# An antibody Fv against an arthropod receptor-type protein kinase

The starting design is an antibody Fv that sits on a mostly helical surface of its target, a receptor-type protein kinase from an arthropod. The target sequence may represent just one domain.

Target: MSSISAQGVVERASAELTKRINGLGLRTSKHHVHSLPNLTVLSLSGCSKVTDDGVELIAENLPRLRSLDLSWCSRITDAALEYIACDLNNLEELTLDRCVHITDIGVGYISTMVSLSALFLRWCSQLRDFGLQHLCVMRSLQVLSVAGCPLLTSSGLSSLIQLRHLHELELTNCPGTSRELFDYLREHLPRCLIIE

Starting design: VH: QVQLVQSGAEVKKPGSSVKVSCKASGYTFTKYGISWVRQAPGQGLEWIGGINPKFGVANYNAKFQGRVTITVDKSTTTAYMELSSLRSEDTAVYFCARLPFSNYYGYMEVWGQGTTVTVSS VL: DIQMTQSPSSLSASVGDRVTITCKASQSIFKRLAWYQQKPGKAPKFLIYAASNLHSGVPDRFSGSGSGTDFTLTISSLQPEDFATYFCQQYFAFPVTFGQGTKLEIK

Computed backbone of the complex, before any changes:
């Protein structure tokens, strides 16, 4: 495994860390170059060699992150989500699109994050209805996408009415949806934009 | 008052099927999930599966997949559990239970009285 | 599957005693744990959800605590009607699973 992307993020002051992030094709906000330990936005989208150990190092060393994108990080598992939940206490937005090895267990870890307001789980092929039940305790959650999740059913998706603060819900390409489900969700979440 | 009333005791031969009913009353049937749990003599509790009555979607413990069917009849507010290809190890008390939400798994707030199923040759 | 292990398997106690029963999960279930009481020939009775929240109508002498893998049910002053078998149950991961039970007998 290449630990260069994750291990490089851990080492040195903010200027050295920015160099290593840029050398690995990772993205940072330009206004955070001087204060990389205070970085608030990090995208590792498409960094397919990032592992759970890499995520552990990111979580330990970038505790001020408010937004983390791990889309297409196909090597991460539920363990990475545990590290995120334990250490990224300021995280408001988490993107896990096409993280094909996360399961309902990992979503259970994420459900403990009190600051999280936006969660994207598009094309998470192992996510099942039980994972949605975990999300229903997240009172701060305002935006949720489970678009393209093949194992979700109308029964699990109907539980999302418990998310009273939800104002956007994307269900595009979910084979478990139906007209009856969309009517039910709109009835019980009248302030929520339901994207079919 | 919330009530789950189950069908009576059954004696069955190996290889046959049993269908246990669970009549719900005192609440809006489609708002709360129903689970089925069994308890063999002197044994603990084992989750069989559950159903969301609103959408009719059931889910099963893998140990019973292929032998169990859970259904509902909304017009009679009754849930059913059918277990096929019975063996002596299926001898147990079968309970239905209501969940606190429309989900079919979670903790079980209200229980039926139980139905004894005896499988003997 | 998440295995739930209770201890002790049985215990004897007198009316008025303080009793603790433990439940251990094979992996973290956070606080997604329920407790039930079952008397012989009867259905289980729901007592506690989320490790520590008493269901409506459950006497204050019952309490639950714990998080992660280790949980306890405590009865602060045992009453005659408390002699029963007690089960813990996790609802964190599919399928939901129960402990093997702890039988509480009168001394």
């Amino acid at each position: 495994m290449s630990s260069i992307s994750a291990q490089g993020v851990v080492e040195r002051a903010s200027a050295e860390l920015t160099k290593r992030i840029n050398g690995l094709g990772l993205r940072t906000s330009k206004h955070h170059v001087h204060s990389l330990p205070n970085l608030t936005v990090l995208s590792l989208s498409g960094c397919s060699k990032v592992t759970d150990d890499g995520v552990e190092l990111i979580a330990e060393n970038l505790p001020r992150l408010r937004s983390l994108d791990l889309s297409w990080c196909s090597r991460i598992t539920d363990a990475a989500l545990e590290y995120i939940a334990c250490d990224l206490n300021n995280l408001e937005e988490l993107t896990l699109d096409r993280c094909v090895h996360i399961t309902d267990i990992g979503v259970g870890y994420i459900s403990t994050m009190v600051s999280l307001s936006a969660l994207f789980l598009r094309w998470c092929s192992q996510l099942r209805d039980f994972g949605l039940q975990h999300l229903c305790v997240m009172r701060s959650l305002q935006v949720l996408s489970v678009a393209g999740c093949p194992l979700l059913t109308s029964s699990g998706l109907s539980s999302l009415i418990q998310l009273r603060h939800l104002h956007e819900l994307e269900l595009t390409n979910c084979p478990g949806t139906s007209r009856e489900l969309f009517d039910y969700l709109r009835e019980h979440l009248p302030r929520c934009l339901i994207i079919e | 008052q919330v009530q789950l009333v189950q069908s009576g005791a059954e004696v069955k031969k190996p290889g046959s099927s049993v269908k246990v009913s669970c009549k719900a009353s005192g609440y809006t049937f489609t708002k709360y999930g129903i689970s089925w749990v069994r308890q063999a003599p002197g044994q603990g509790l084992e989750w069989i599966g559950g159903i969301n009555p609103k959408f009719g979607v059931a889910n099963y413990n893998a140990k019973f997949q292929g032998r169990v069917t859970i259904t509902v009849d909304k017009s009679t507010t009754t849930a059913y559990m059918e277990l096929s290809s019975l063996r002596s190890e299926d001898t147990a008390v079968y309970f239905c239970a209501r969940l606190p939400f429309s989900n079919y798994y979670g903790y079980m707030e209200v229980w039926g009285q139980g139905t004894t199923v005896t499988v003997s040759s | 599957d998440i295995q739930m292990t209770q201890s002790p398997s049985s215990l004897s106690a007198s009316v008025g005693d303080r009793v603790t029963i433990t439940c251990k999960a094979s992996q973290s279930i956070f606080k997604r744990l329920a407790w039930y009481q079952q008397k012989p020939g009867k259905a289980p009775k729901f007592l506690i959800y989320a490790a520590s929240n008493l269901h409506s109508g459950v006497p204050d002498r019952f309490s639950g605590s714990g998080s992660g893998t280790d949980f306890t049910l405590t009865i602060s002053s045992l009453q005659p009607e408390d002699f029963a078998t007690y089960f813990c149950q996790q609802y964190f991961a599919f399928p939901v699973t129960f402990g093997q039970g702890t039988k509480l007998e009168i001394k």

Numbering runs sequentially along each chain, without an antibody scheme. All structures and binding effects here come from computation, not measurement.

In CDR-H2, heavy-chain Asn52 hydrogen-bonds to target Ser155 and Ser158, while heavy-chain Phe55 rests against a patch that includes target Leu181 and Tyr184. CDR-H3 lies across target Asp129, Gln133 and Ser159. The light chain covers the target's Ile105 to Thr112 stretch, along with Phe130 and His134. Each mutant is compared with the baseline, the best design so far.

## CDR-L3 and CDR-H2

Where does light-chain Phe92Ser belong: stronger binder, weaker binder, or no change?

Prediction: a much weaker binder. The ring lies against target Ile105, Gly108, Tyr109 and His134, and its backbone hydrogen-bonds to His134. The mutant cannot be placed reliably, but serine is probably too small and polar to cover this surface.

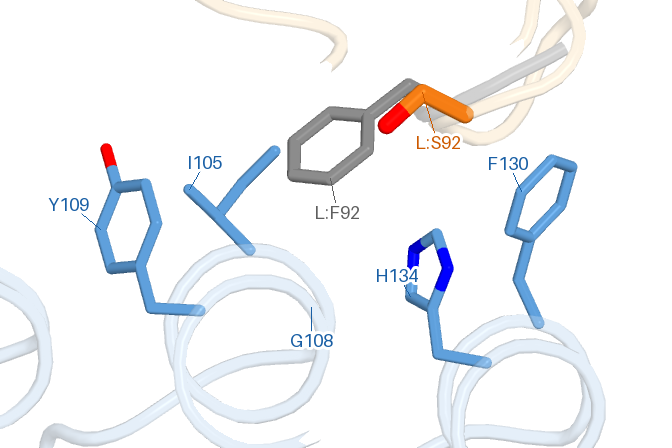
Light-chain Phe92Ser is overlaid on the baseline pose near target Ile105, Tyr109 and His134, with the old side chain gray, the new one orange and target residues blue. Dashes in these pictures mark polar contacts in a single prediction; a bond that most other predictions lack is treated as absent in the text.

Does heavy-chain Asn52Tyr sacrifice binding strength?

Prediction: yes, a great deal. Asparagine's compact amide bonds to target Ser155 and Ser158. Tyrosine's contacts are uncertain, though its bulky ring plausibly cannot fit where those short-range bonds form.

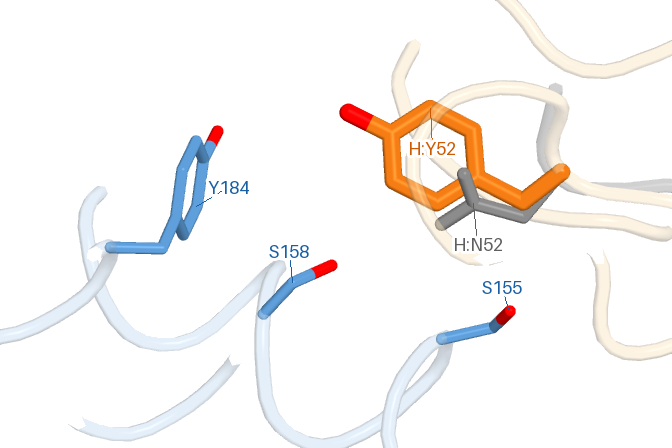
Heavy-chain Asn52Tyr appears beside target Ser155, Ser158 and Tyr184.

## CDR-L1 and CDR-H3

Will light-chain Phe30Val let the binder engage the target more strongly?

Prediction: yes, far more strongly, and Val30 enters the baseline. Phenylalanine touches target Tyr109 and Thr112, whereas valine here keeps only Thr112. Heavy-chain Tyr105 also loses a hydrogen bond to the target's Asp129 backbone. These losses do not explain the gain; perhaps a smaller side chain sits more easily against this helix.

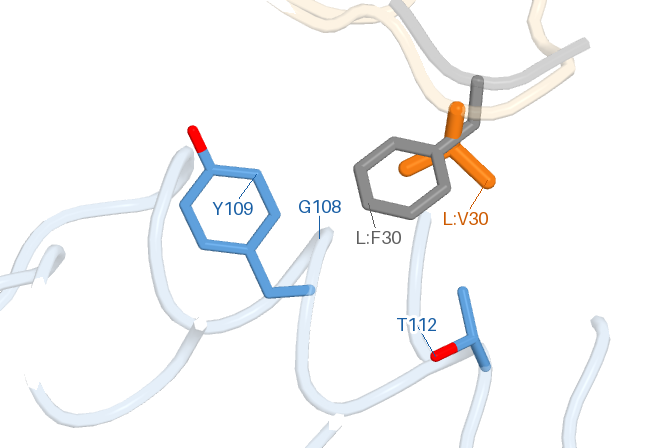
Light-chain Phe30Val is shown with target Gly108, Tyr109 and Thr112.

Should heavy-chain Asn103Ser/light-chain Arg32Met go into the affinity-maturation round?

Prediction: no; the pair seems to undermine binding badly. Serine keeps asparagine's hydrogen bond to target Gln133 but drops the one to Ser159, which bonds to the heavy-chain Ser102 backbone instead. Methionine touches target His134 without arginine's hydrogen bonds to it and Ser111. Losing polar partners is a likely cost, though neither edit can be blamed alone.

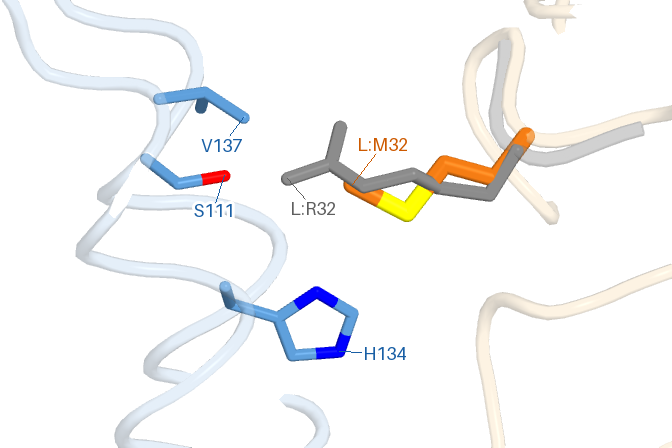
Light-chain Arg32Met is drawn near target Ser111, His134 and Val137.

Is heavy-chain Tyr104Phe expected to increase affinity for the target?

Prediction: no; little change is expected, and the baseline stays. Removing the hydroxyl removes a hydrogen bond to target Asp129. The ring still leans on Asp129 and trades target Ser155 for Phe130, so that bond appears dispensable.

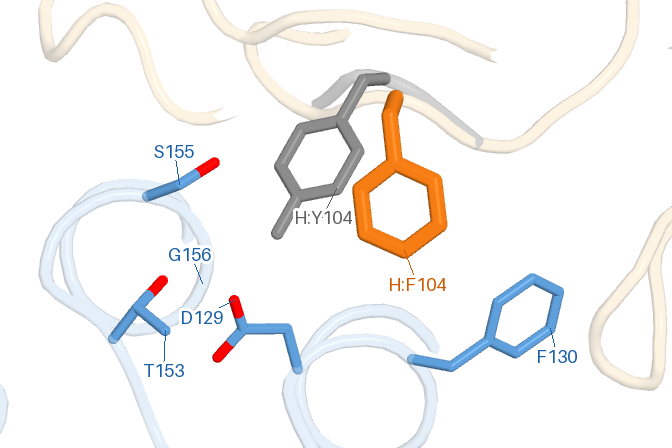
Heavy-chain Tyr104Phe appears with target Asp129, Phe130 and Ser155.

Which bin takes heavy-chain Tyr104Arg: stronger binder, weaker binder, or no change?

Prediction: weaker binder, by a wide margin. Arginine forms a salt bridge with target Asp129 but gives up tyrosine's contact with Ser155, and heavy-chain Val57 leaves target Thr153. Since phenylalanine is tolerated, an aromatic ring seems to matter more here than a complementary charge.

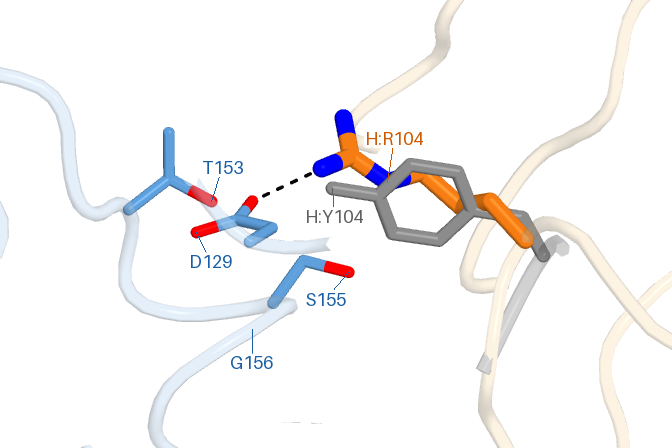
Heavy-chain Tyr104Arg is shown near target Asp129, Thr153 and Ser155.

## Around target Phe130 and Ser159

Does light-chain Phe94Glu sacrifice binding strength?

Prediction: no, strength improves, and Glu94 joins the baseline. Both side chains rest on target Phe130, but glutamate also brings its charge near target Asp104, which would ordinarily repel it. The contacts leave the improvement unexplained.

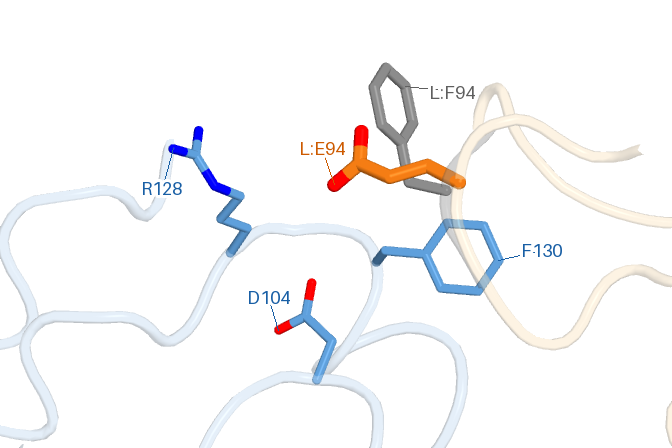
Light-chain Phe94Glu is drawn with target Asp104, Arg128 and Phe130.

Will heavy-chain Ser102Gly give the binder a stronger hold?

Prediction: no, it holds about as strongly, so serine stays. Serine only grazes target Ser158 and Ser159, and glycine makes no lasting contact. There is apparently little side-chain interaction to lose.

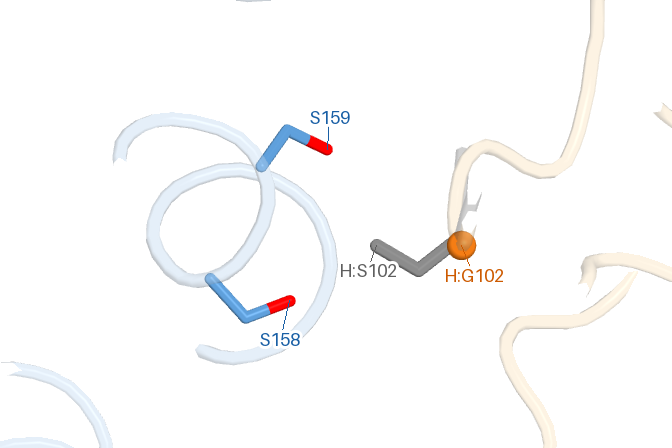
Heavy-chain Ser102Gly appears beside target Ser158 and Ser159.

## CDR-H2 with CDR-H3 and CDR-L1

Does heavy-chain Phe55Thr/Asn103Glu deserve a place in affinity maturation?

Prediction: no; it seems to weaken binding severely. In the baseline, Phe55 spans target Ser154, Ser155, Ser158, Glu180, Leu181 and Tyr184, while Asn103 touches target Gln133 and bonds to Ser159. No dependable bound arrangement emerges for the mutant. Threonine offers less surface, and glutamate lacks the amide's hydrogen-bond donor, so either could contribute.

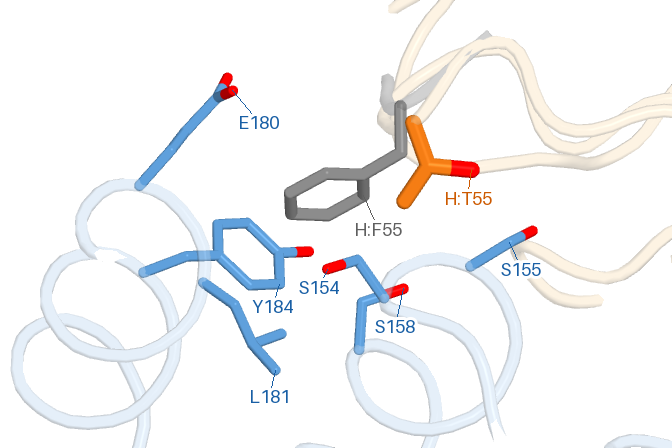
Heavy-chain Phe55Thr is overlaid on the baseline pose near target Ser154, Leu181 and Tyr184.

Should we expect higher affinity from heavy-chain Phe55Arg/light-chain Arg32Tyr?

Prediction: no; a large decrease is expected. A flexible, charged side chain replaces the broadly packed heavy-chain ring. Meanwhile, a rigid ring replaces the light-chain arginine that bonds to target Ser111 and His134 and touches Val137. Both swaps may mismatch their sites, but the mutant's placement is uncertain and their effects cannot be separated.

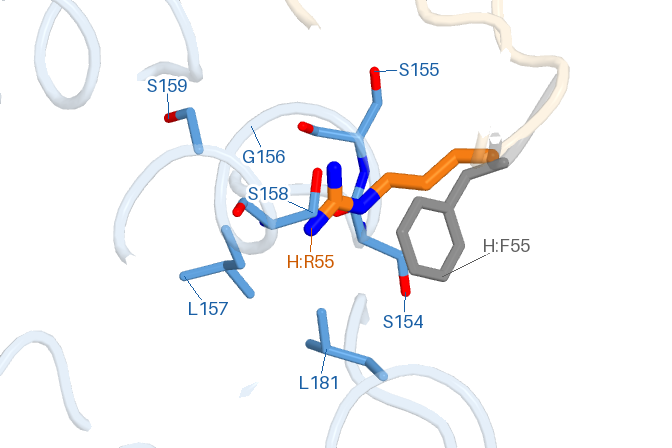
Heavy-chain Phe55Arg is superimposed on the baseline pose beside target Ser155, Ser158 and Leu181.

How would you sort heavy-chain Ser102Gly/Tyr104Phe: stronger binder, weaker binder, or no change?

Prediction: stronger binder, and both edits enter the baseline. Where serine scarcely reached the target, the Gly102 backbone now hydrogen-bonds to target Ser159 and Gln162. Phe104 gives up tyrosine's contacts with target Asp129 and Ser155, settles against Ser159 and bonds through its backbone to Gln133. Heavy-chain Asn103 switches its hydrogen bond from target Ser159 to Gln162, and heavy-chain Lys31 gains packing and a hydrogen bond with target His188.

Each edit was roughly neutral alone, although Tyr104Phe was tried on an earlier baseline. Glycine's flexibility and release from the Asp129 bond may together let the loop reseat.

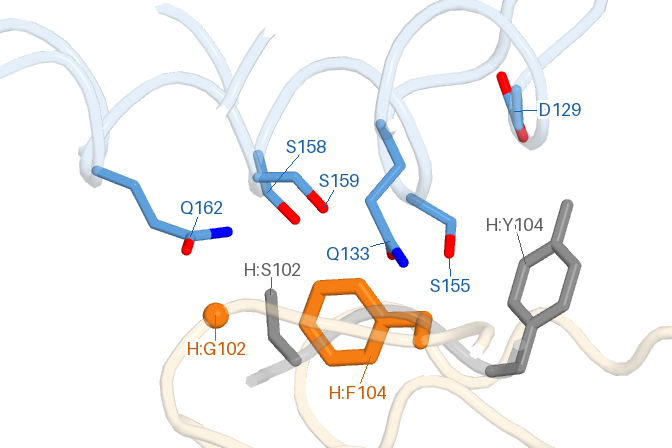
Heavy-chain Ser102Gly/Tyr104Phe is shown with target Asp129, Gln133, Ser159 and Gln162.

## The packing surfaces of CDR-L3 and the heavy chain

Does light-chain Val96Tyr cost binding strength?

Prediction: yes, the cost is large. Both residues touch target Phe130. Heavy-chain Asn103 regains its bond to target Ser159, but heavy-chain Lys31 loses target His188 and heavy-chain Asn52 loses its bond to the target's Ser155 backbone. The extra bulk may shift the whole Fv.

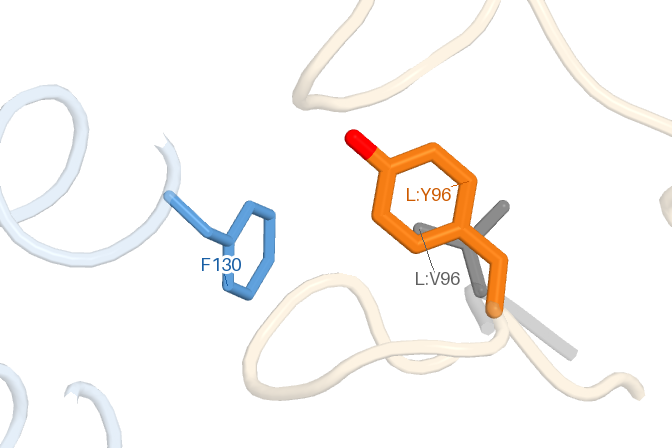
Light-chain Val96Tyr is drawn beside target Phe130.

Will heavy-chain Phe55Met make the binder engage more strongly?

Prediction: no, far less strongly. Methionine covers much of the ring's patch, exchanging target Glu180 for Tyr184. However, heavy-chain Lys54 loses its salt bridge to target Glu180, and heavy-chain Lys31 parts from target His188. This lone edit suggests that hydrophobicity is not enough and that the flat, rigid ring matters.

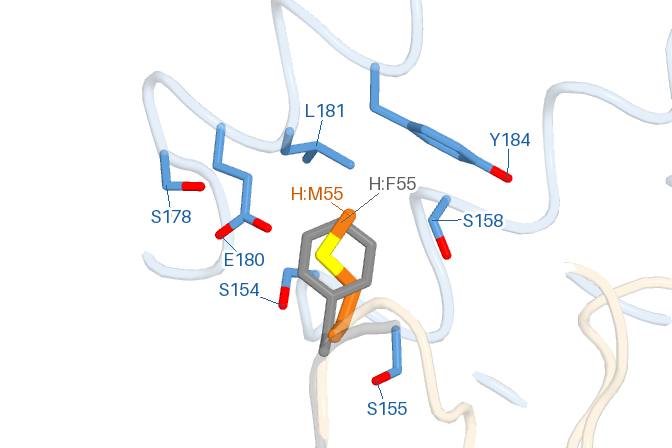
Heavy-chain Phe55Met appears with target Ser155, Glu180, Leu181 and Tyr184.

Should light-chain Ala93Ile be taken into affinity maturation?

Prediction: no; it seems to undermine binding sharply. Alanine just brushes target Ile105 and Phe130. Isoleucine packs against Ile105, but heavy-chain Lys31 and Phe55 lose target His188 and Ser155, respectively. A fuller local contact may come at the expense of the overall fit.

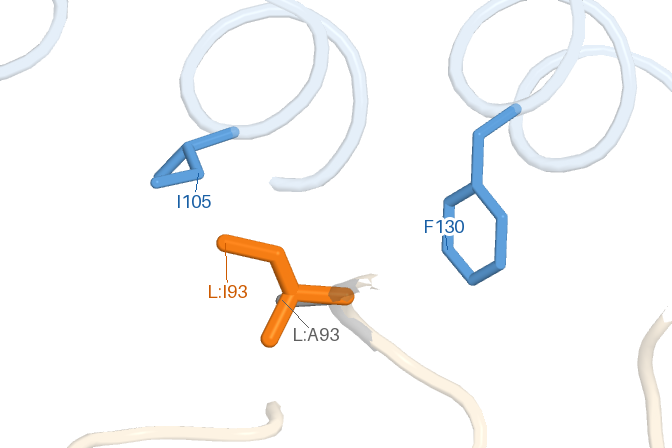
Light-chain Ala93Ile is shown near target Ile105 and Phe130.

Is heavy-chain Phe55Ser/Gly106Leu expected to raise affinity?

Prediction: no; a steep fall is expected. Serine removes the ring lying between target Ser154 and Leu181, while leucine adds bulk where glycine only skims target Gln133. Without a trustworthy model of the complex, lost packing and crowding both remain possible causes.

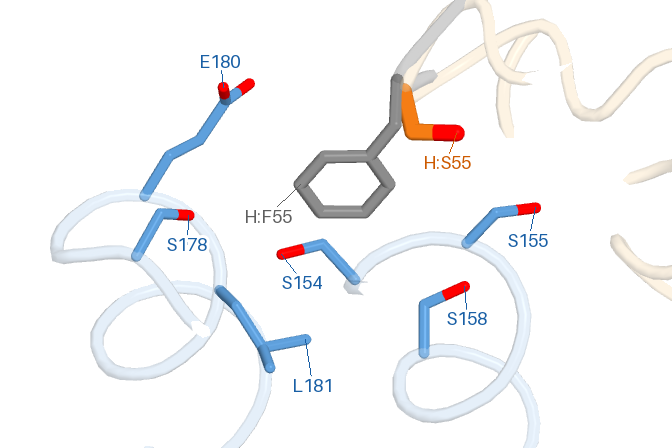
Heavy-chain Phe55Ser is laid over the baseline pose near target Ser154, Glu180 and Leu181.

Is light-chain Glu94Leu a stronger binder, a weaker binder, or no change?

Prediction: weaker binder, so glutamate stays. Leucine keeps the contact with target Phe130 and removes the like charge near Asp104. Heavy-chain Phe104 gains target Ser155, but heavy-chain Phe55 loses it, heavy-chain Phe101 loses target Gln162, and light-chain Val96 loses target Phe130. Glutamate outperforms both hydrophobic residues tried here, perhaps because the position is partly exposed to water.

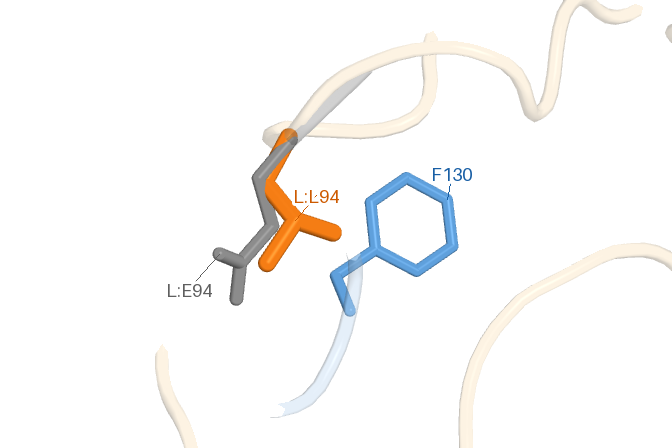
Light-chain Glu94Leu is drawn with target Phe130.

## The whole interface

The best design carries light-chain Phe30Val/Phe94Glu and heavy-chain Ser102Gly/Tyr104Phe. It is predicted to bind far better than the start, with a confidently modelled interface.

Final design: VH: QVQLVQSGAEVKKPGSSVKVSCKASGYTFTKYGISWVRQAPGQGLEWIGGINPKFGVANYNAKFQGRVTITVDKSTTTAYMELSSLRSEDTAVYFCARLPFGNFYGYMEVWGQGTTVTVSS VL: DIQMTQSPSSLSASVGDRVTITCKASQSIVKRLAWYQQKPGKAPKFLIYAASNLHSGVPDRFSGSGSGTDFTLTISSLQPEDFATYFCQQYFAEPVTFGQGTKLEIK

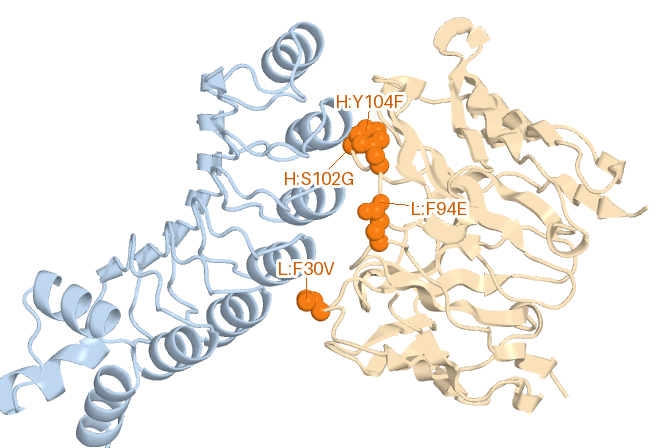
The final complex shows the target in pale blue and the binder in pale orange, with side chains that differ from the start as orange spheres.

What, then, does this target want? The predictions favor aromatic rings on both sides of the interface: heavy-chain Phe55 against the target's Ser154 and Leu181 patch, and light-chain Phe92 against target Ile105, Tyr109 and His134. They favor a compact hydrogen-bonding residue at heavy-chain position 52. Heavy-chain Asn103 and light-chain Arg32 also look worth keeping as polar partners, although they were changed only in pairs of edits.

In CDR-H3, the preference is for Gly102 together with Phe104, which are modelled bonding to the target through their backbones. On the light chain, it is for small side chains at positions 30, 93 and 96, and glutamate at 94. The predictions argue against replacing either flanking ring, adding bulk at heavy-chain 52 or light-chain 93 and 96, and trading the ring at heavy-chain 104 for arginine, even with a salt bridge on offer.